The binder covers a patch of helix and neighbouring loops on the 3'(2'),5'-bisphosphate nucleotidase CysQ from Sulfobacillus, a surface that mixes nonpolar side chains, charged ones and exposed backbone. The binder is a 114-residue nanobody, numbered sequentially along its chain rather than by an antibody scheme. All structures here are computed, and every effect reflects how a model rates the predicted interface, with nothing measured.

Target sequence: MTEWKVLAQGALDAVKAARAEILTIMKRVYEVQYKNDRSPVTEADMASQAVLIEKLHQVDPSIPVVSEELKTIDYDTRLTWPRLWMVDPLDGTKEFVRGNGEFTINVALIENHQAVIGVIDWPVGDITYMAIKNEGAYRLEKTGSIRLHSHSFSNPANVVISRSHRQSEIDWVRRSQIAIRSIDYVGSALKFCRIAEGRDDVYPRLTPNMEWDSAAGHILVAEAGGQVVDFLGHPLQYNKPDLHNEGFVAVGDWAAWREYFVRQGTFSK

Starting nanobody: DVQLQESGGGLVQAGGSLRLSCAASGSVSRISAMGWWRQAPGKEREFVARIFTSGLTFLADSVKGRFTISIDSAENTLALQMNRLKPEDTAVYYCFAYADDEYWGQGTQVTVSS

Backbone model:
Amino acid sequence: MTEWKVLAQGALDAVKAARAEILTIMKRVYEVQYKNDRSPVTEADMASQAVLIEKLHQVDPSIPVVSEELKTIDYDTRLTWPRLWMVDPLDGTKEFVRGNGEFTINVALIENHQAVIGVIDWPVGDITYMAIKNEGAYRLEKTGSIRLHSHSFSNPANVVISRSHRQSEIDWVRRSQIAIRSIDYVGSALKFCRIAEGRDDVYPRLTPNMEWDSAAGHILVAEAGGQVVDFLGHPLQYNKPDLHNEGFVAVGDWAAWREYFVRQGTFSK
Amino acid sequence: DVQLQESGGGLVQAGGSLRLSCAASGSVSRISAMGWWRQAPGKEREFVARIFTSGLTFLADSVKGRFTISIDSAENTLALQMNRLKPEDTAVYYCFAYADDEYWGQGTQVTVSS
């Protein structure tokens, strides 16, 4: 527990330093007309990654980093690691380009195929979300920290989905016998934050993404009372041979949603 | 859907001030950012200012120190205070908002006479 608190503080310091780099680049893009061929999204990604790797190495140089912008290390090697950082230096690149501010920095510590620390930084919102296994989920703001609790089971439910993948997710919700109270479209790992805050109830994703896109959000949701499961009803696992997620659903109030899914046969063959 | 209505444009002498307003209505709870772009005759549209619901602001270099952007979250009203206006500030000013999609106002004319 004390070791995880030290590592979590290190991850928090790392994402705040990376935030500063991303916002500096964003100021250049938004405050002057963009006129060169270099993608500001690539520049922001690379600057964030460089700072994250440096800071995480300073916290504990024995913990390897798996990141979207790094060459993937084979599974035989990764399996020998007792723990690893799983990092997405800039989640929501479409939102960064659009300028709506819905992008995040995601850092997770993985042990035994599970996320045990998660930090999600929202640079534009000036909010950092953090969770440590068995210590709860928190939203950190200038004014203090707030303990997060997912919303109690509700059907009709508030649904949050990606801005890019709308119809298949809506169809899945309806096939699962979930009536829709509202639908919000949100970029990046902020969808997990919405579940953990109790603002939304269900976040389905039917298209593949990468483990670093979900790991930090997963522990945040779990520590707020929810869960993130694949379409067999099993919690997602990390540091798999293939680092893709095939798809998942994140829910608040896991005790109630699990029971509901069993009753409805949601994940039966 | 979000609807945006600009107001406050007009004719002003160089060195003067104007305050533009943009009222947002409809599905306003989903707005994450609002701002202003402008287009002078025969020129490309250019960024002027943006504000996120967190209070984070961005201003174009050409207007820094002269323009201030603000938002009244309770009224969902965006404002652009324009001081020390120059003839080169003459343009149609467009309000925009990001929500589920991008939304734009119809524009308001600002003319700065020398």

Every swap is made in the binder, on the current lead, which at first is the starting nanobody.

## Trial 1: positions 52 and 58

Do phenylalanine 52 to glycine and phenylalanine 58 to histidine bring about stronger binding? No, predicted binding weakens. Both CDR2 rings originally lie against the target's Met26 and Tyr30, with Phe52 also reaching Gly99, Asn100 and Val124, and Phe58 reaching Lys27. The variant cannot be placed reliably, plausibly because so much nonpolar surface disappears.

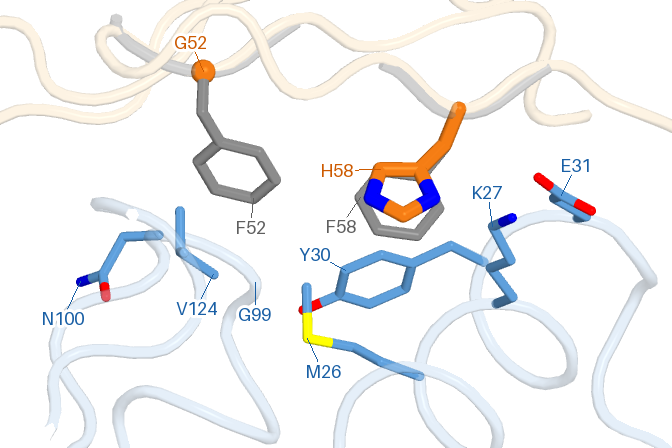
Phenylalanine 52 to glycine and phenylalanine 58 to histidine, overlaid on the earlier pose near Met26 and Tyr30, with old side chains gray, new ones orange and target residues blue. Each close-up shows one of several predicted models, with close polar atoms joined by dashes; the text goes by what most predictions agree on, which may be fewer bonds.

## Trial 2: positions 54 and 101

Do serine 54 to phenylalanine and aspartate 101 to serine help or hurt? They hurt predicted binding. The binder's Ser54 hydrogen-bonds to the backbone of the target's Val124 and rests against Gly125, while its Asp101 makes no lasting contact. Phenylalanine has no hydroxyl for that bond and may be too bulky, but the variant's position is too uncertain to confirm this.

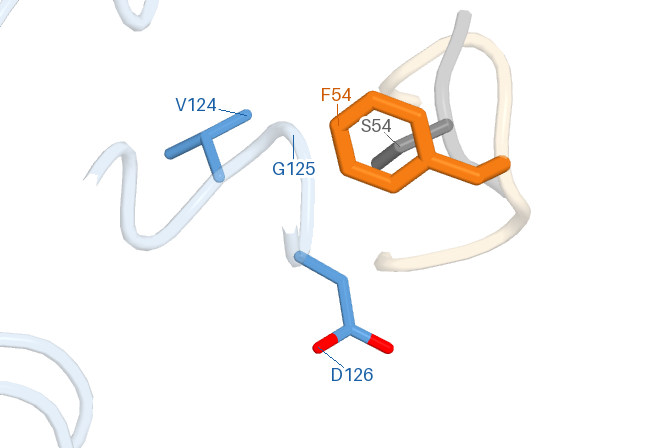
Serine 54 to phenylalanine beside the target's Val124, Gly125 and Asp126.

## Trial 3: positions 33, 50 and 59

Do alanine 33 to asparagine, arginine 50 to isoleucine and leucine 59 to arginine strengthen binding? Yes, predicted binding strengthens greatly, and this variant becomes the current lead.

Where alanine had no steady partner, Asn33 hydrogen-bonds to the backbone of the target's Gly99. Ile50 meets the target's Tyr30 as arginine did, now without a charge against the ring, and the binder's Trp37 replaces its Phe52 on that tyrosine. Position 59 stays at the edge. The binder's Asp61 gains a salt bridge to the target's Lys27 and a backbone hydrogen bond with Glu31, while its Lys64 loses a salt bridge to Glu31. No single swap can take the credit.

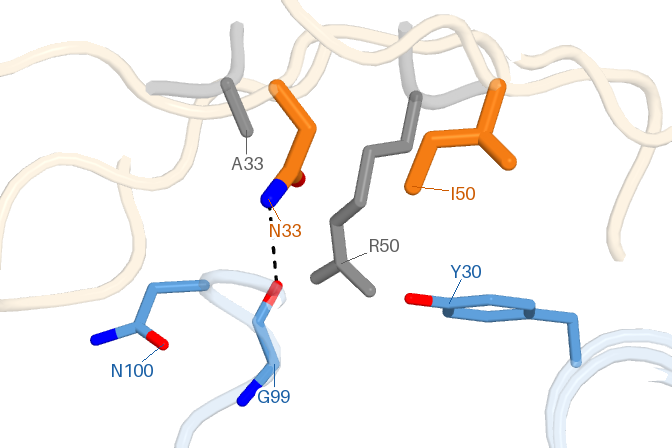
Arginine 50 to isoleucine and alanine 33 to asparagine with the target's Tyr30, Gly99 and Asn100.

## Trial 4: position 58

Relative to the current lead, is the phenylalanine 58 to glutamine variant a tighter or a looser binder? Much looser, the model predicts. Phe58 nestles among the target's Leu23, Met26, Lys27 and Tyr30, whereas the variant finds no dependable fit. A polar amide probably suits this largely hydrocarbon surface poorly.

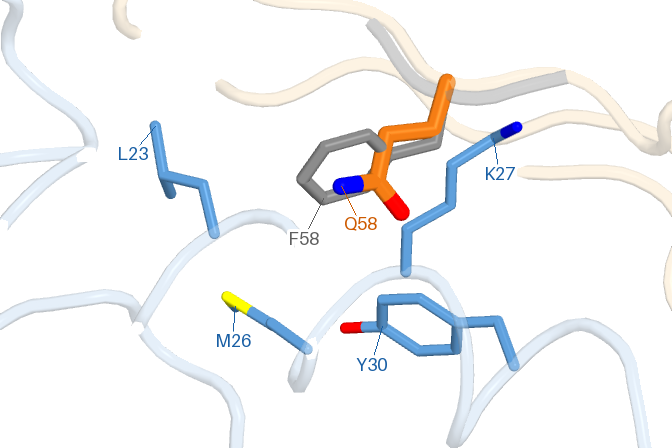
Phenylalanine 58 to glutamine, overlaid on the earlier pose among the target's Leu23, Met26, Lys27 and Tyr30.

## Trial 5: positions 33, 54 and 56

Do asparagine 33 to aspartate, serine 54 to asparagine and leucine 56 to glutamine yield stronger binding? No, predicted binding weakens sharply, and the docking becomes uncertain. Aspartate's side chain cannot donate a hydrogen bond to the target's Gly99 backbone. The other swaps disturb the hydroxyl and the nonpolar side chain that hold the target's Val124. Any of these could be responsible.

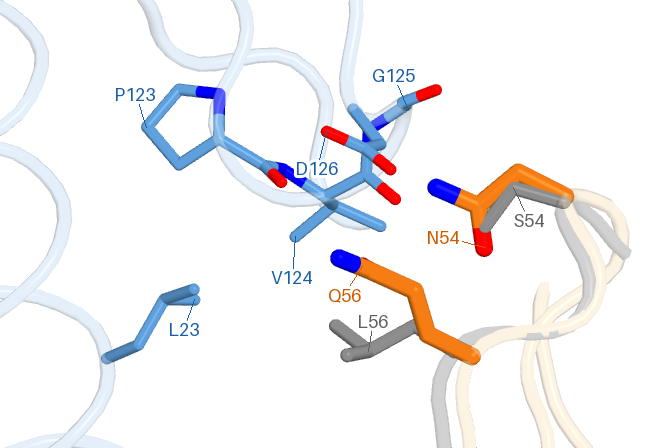
Leucine 56 to glutamine and serine 54 to asparagine, overlaid on the earlier pose near the target's Val124 and Gly125.

## Trial 6: positions 58 and 98

Do phenylalanine 58 to tyrosine and tyrosine 98 to glutamate help or hurt? They hurt badly in the prediction, which offers no trustworthy complex. The first adds a hydroxyl at the target's nonpolar patch around Met26. The second removes a CDR3 ring that lies against the target's Arg98 and Asn100. Their effects cannot be separated.

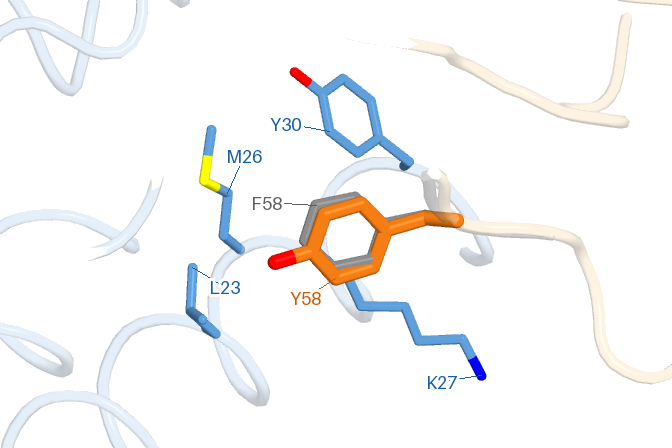
Phenylalanine 58 to tyrosine, overlaid on the earlier pose by the target's Leu23, Met26, Lys27 and Tyr30.

## Trial 7: positions 58, 59 and 98

Do phenylalanine 58 to tryptophan, arginine 59 to lysine and tyrosine 98 to aspartate strengthen binding? No, computed binding gets much weaker. Trp58 keeps phenylalanine's partners, Lys59 only grazes the target's Glu31, and Asp98 forms a salt bridge with the target's Arg98. The binder's Ala99 also gains a backbone hydrogen bond with the target's Arg163.

However, the binder's Asn33, Phe52 and Asp61 lose their links to Gly99, Met26 and Lys27, respectively. The new polar contacts apparently do not make up for the wider disturbance.

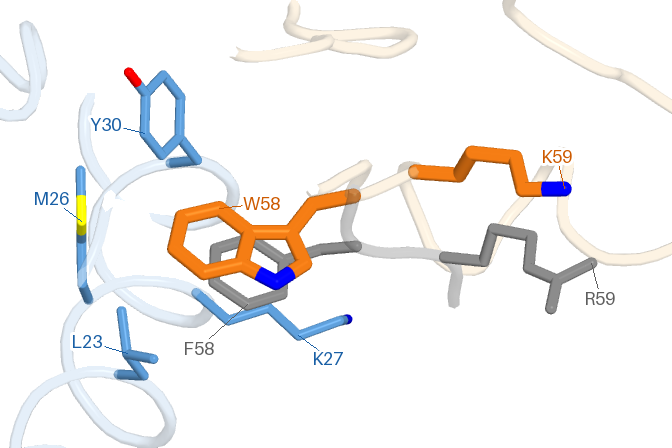
Phenylalanine 58 to tryptophan and arginine 59 to lysine near the target's Leu23, Met26, Lys27 and Tyr30.

## Trial 8: positions 32, 58 and 98

With serine 32 to leucine, phenylalanine 58 to glutamate and tyrosine 98 to lysine, is binding tighter or looser? Far looser, by prediction, with no settled binding mode. Ser32 only brushes the target's Asn100, so the lost rings are likelier causes. Glutamate would bring charge to the target's nonpolar patch, and lysine would face the like charge of its Arg98.

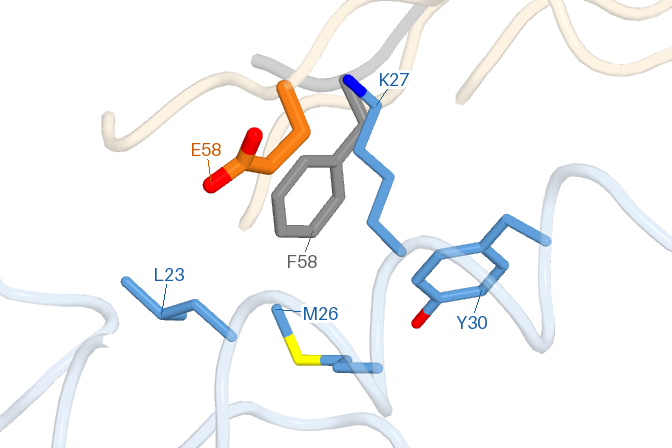
Phenylalanine 58 to glutamate among the target's Leu23, Met26, Lys27 and Tyr30.

## Trial 9: position 54

Does serine 54 to threonine bring about stronger binding? Yes, stronger binding is predicted, making this the current lead. Threonine keeps the hydrogen bond to the target's Val124 backbone and the contact with Gly125, and it now also packs against Trp122 and Val124. Its extra methyl group probably fills a little space while the hydroxyl keeps its role.

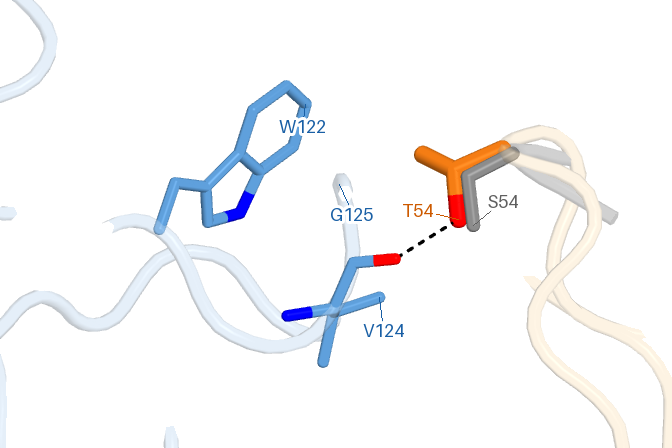
Serine 54 to threonine with the target's Trp122, Val124 and Gly125.

## Trial 10: position 58

Does phenylalanine 58 to aspartate help or hurt? It hurts predicted binding severely, and the model cannot settle on an arrangement. Although the target's Lys27 offers a positive charge nearby, a short carboxylate presumably cannot replace a ring covering Leu23, Met26 and Tyr30, and would be costly to bury.

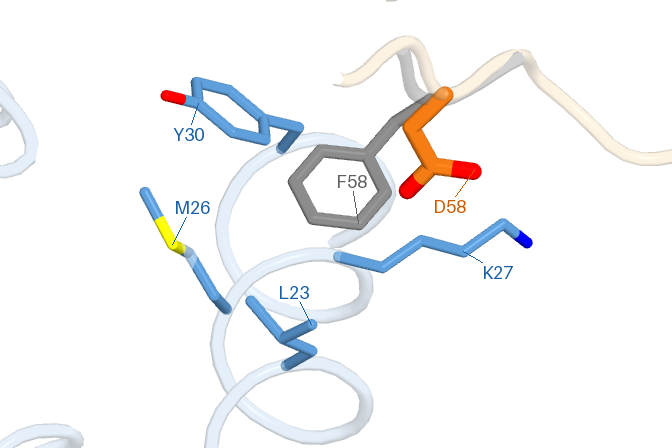
Phenylalanine 58 to aspartate, overlaid on the earlier pose beside the target's Leu23, Met26, Lys27 and Tyr30.

## Trial 11: positions 54 and 98

Do threonine 54 to glycine and tyrosine 98 to phenylalanine strengthen binding? No, modelled binding gets weaker. Gly54 gives up the hydrogen bond and the contact with the target's Trp122, merely skimming Val124 and Gly125. Phe98 keeps tyrosine's contact with the target's Asn100 and also meets Arg98. The contacts point toward position 54, though neither swap is tested alone.

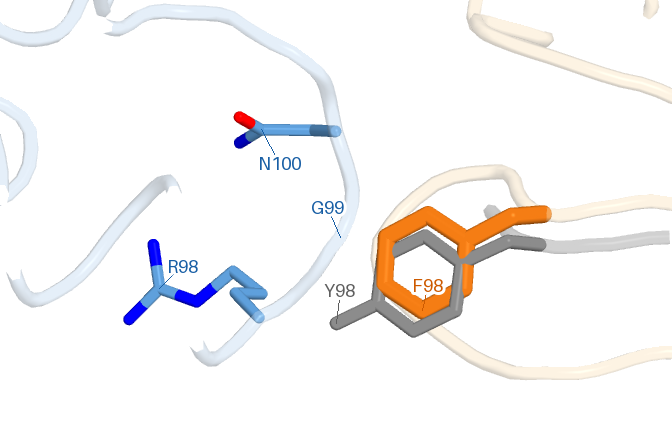
Tyrosine 98 to phenylalanine by the target's Arg98, Gly99 and Asn100.

## Trial 12: positions 56 and 100

Is the variant with leucine 56 to isoleucine and aspartate 100 to histidine tighter or looser than the current lead? Looser, according to the model. Ile56 still leans on the target's Val124, but His100 hardly reaches the target's Arg163, where aspartate made a salt bridge. That loss may explain the decline, despite a salt bridge gained between the binder's Arg30 and the target's Asp184.

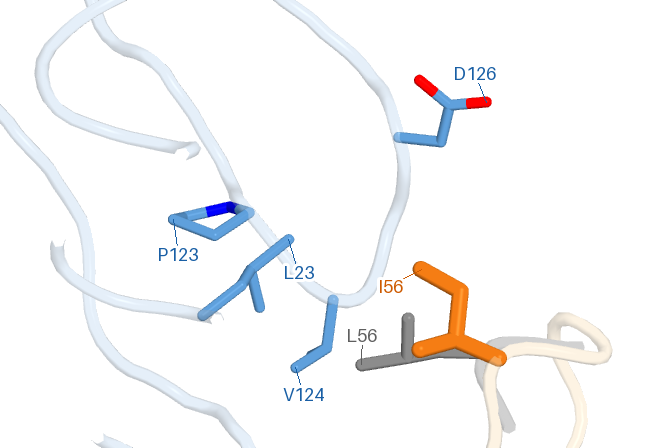
Leucine 56 to isoleucine near the target's Leu23, Pro123, Val124 and Asp126.

## Trial 13: position 50

Does isoleucine 50 to alanine produce stronger binding? No, expected binding weakens. Alanine still touches the target's Tyr30, while the binder's Phe58 loses contact with the target's Leu23. A lone methyl group probably covers the tyrosine ring less fully than isoleucine does.

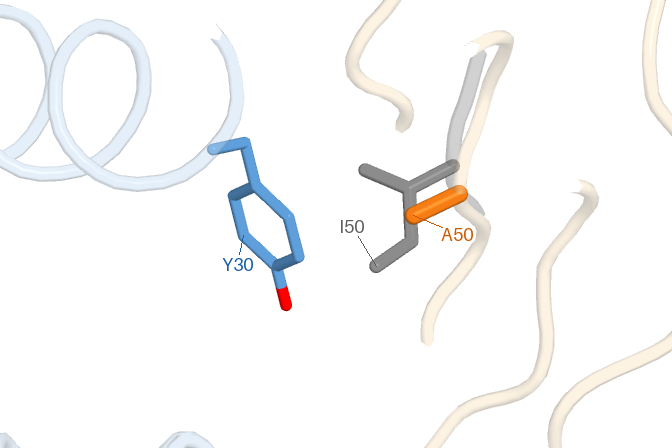
Isoleucine 50 to alanine against the target's Tyr30.

## Trial 14: position 58

Does phenylalanine 58 to methionine help or hurt? Neither: predicted binding stays about level, and the current lead keeps its phenylalanine. Methionine reaches the same target residues, Leu23, Met26, Lys27 and Tyr30. Set against the glutamine and aspartate results, this suggests that the site needs nonpolar bulk but not necessarily a ring.

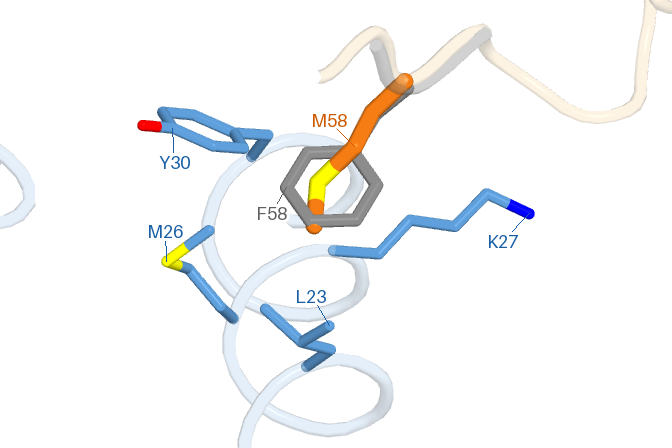
Phenylalanine 58 to methionine among the target's Leu23, Met26, Lys27 and Tyr30.

## Trial 15: positions 54, 58 and 59

Do threonine 54 to phenylalanine, phenylalanine 58 to glutamate and arginine 59 to glutamate strengthen binding? No, predicted binding gets far weaker, with no credible placement. The swaps remove the hydroxyl bonded to the target's Val124, put charge on its nonpolar patch, and set an acid near its Glu31. Each could contribute.

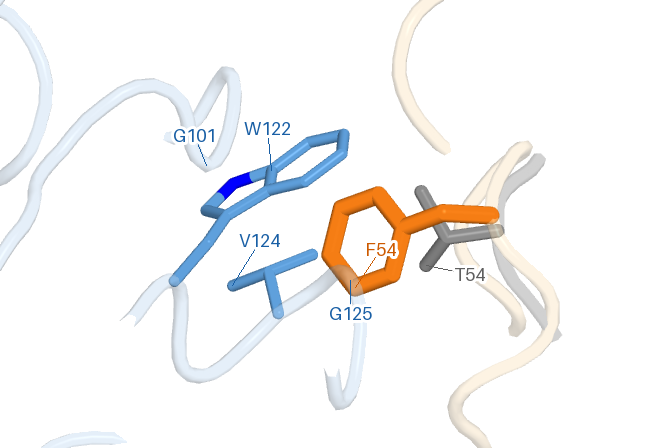
Threonine 54 to phenylalanine, overlaid on the earlier pose near the target's Gly101, Trp122, Val124 and Gly125.

## Trial 16: positions 32 and 59

Do serine 32 to histidine and arginine 59 to isoleucine make a tighter or a looser binder? Tighter, the model predicts, and this becomes the current lead. His32 rests on the target's Asn100 as serine did, perhaps covering more of it. Where arginine only grazed the target's Lys27 and Glu31, Ile59 makes a backbone hydrogen bond with Lys27. Removing a positive charge near that lysine may help, but the swaps are not separated. The binder's Phe58 loses the target's Leu23 here too, so that contact seems dispensable.

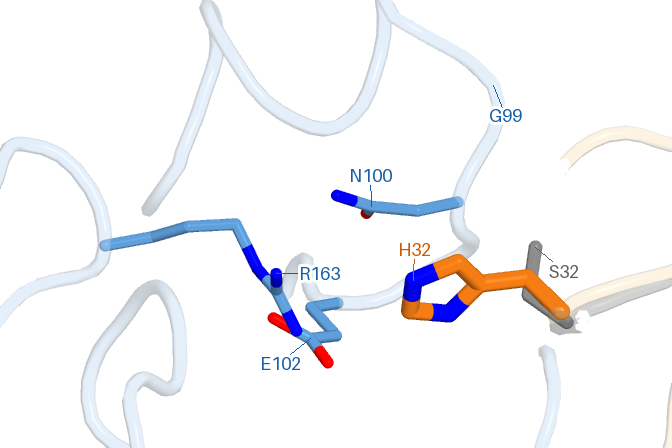
Serine 32 to histidine near the target's Gly99, Asn100, Glu102 and Arg163.

## Trial 17: positions 50, 56 and 58

Do isoleucine 50 to valine, leucine 56 to valine and phenylalanine 58 to glycine bring about stronger binding? No, computed binding weakens greatly, and the pose becomes unreliable. All three shrink nonpolar side chains, which respectively cover the target's Tyr30, its Val124, and its Met26, Lys27 and Tyr30. Lost packing is the likely cause.

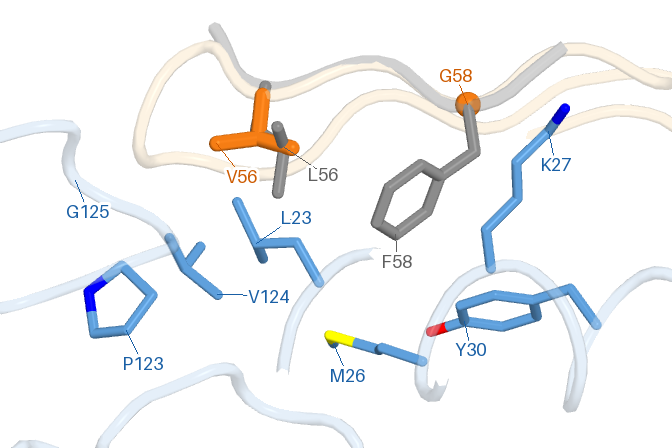
Phenylalanine 58 to glycine and leucine 56 to valine, overlaid on the earlier pose near the target's Met26, Tyr30 and Val124.

## What this target wants

The best design comes from trial 16, with a confidently modelled interface and far stronger predicted binding than the start. It carries His32, Asn33, Ile50, Thr54 and Ile59.

Final nanobody: DVQLQESGGGLVQAGGSLRLSCAASGSVSRIHNMGWWRQAPGKEREFVAIIFTTGLTFIADSVKGRFTISIDSAENTLALQMNRLKPEDTAVYYCFAYADDEYWGQGTQVTVSS

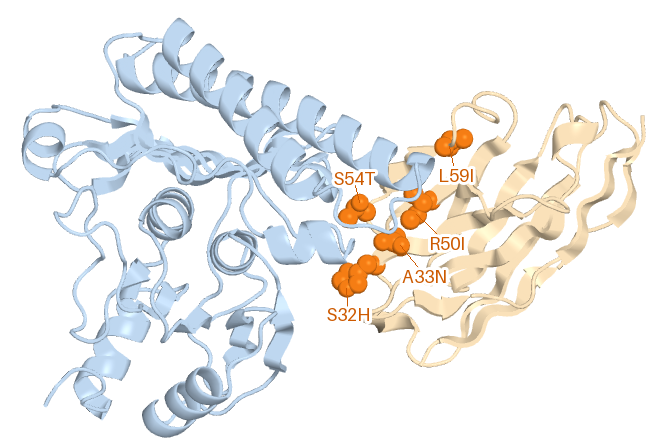
The whole final complex, with the target pale blue, the binder pale orange and side chains that differ from the start as orange spheres.

The predictions favor nonpolar cover for the target's Met26, Lys27 and Tyr30: phenylalanine or methionine at binder position 58 and isoleucine over alanine at 50, alongside Trp37, Phe47 and Phe52. At the target's Val124, they favor threonine at 54, combining a hydrogen bond with close packing, next to Leu56.

With less certainty, since these positions only change in combination, they favor the binder's His32, Asn33 and Tyr98 against the target's loop from Arg98 to Asn100, Ile59 beside its Lys27, and an acid at 100 facing its Arg163.

The clearest things to avoid are glutamine or an acid at binder position 58 and a much smaller side chain at 50. Variants with a ring or glycine at 54, or a charge at 98, also fare worse in the predictions, though always in company with other swaps.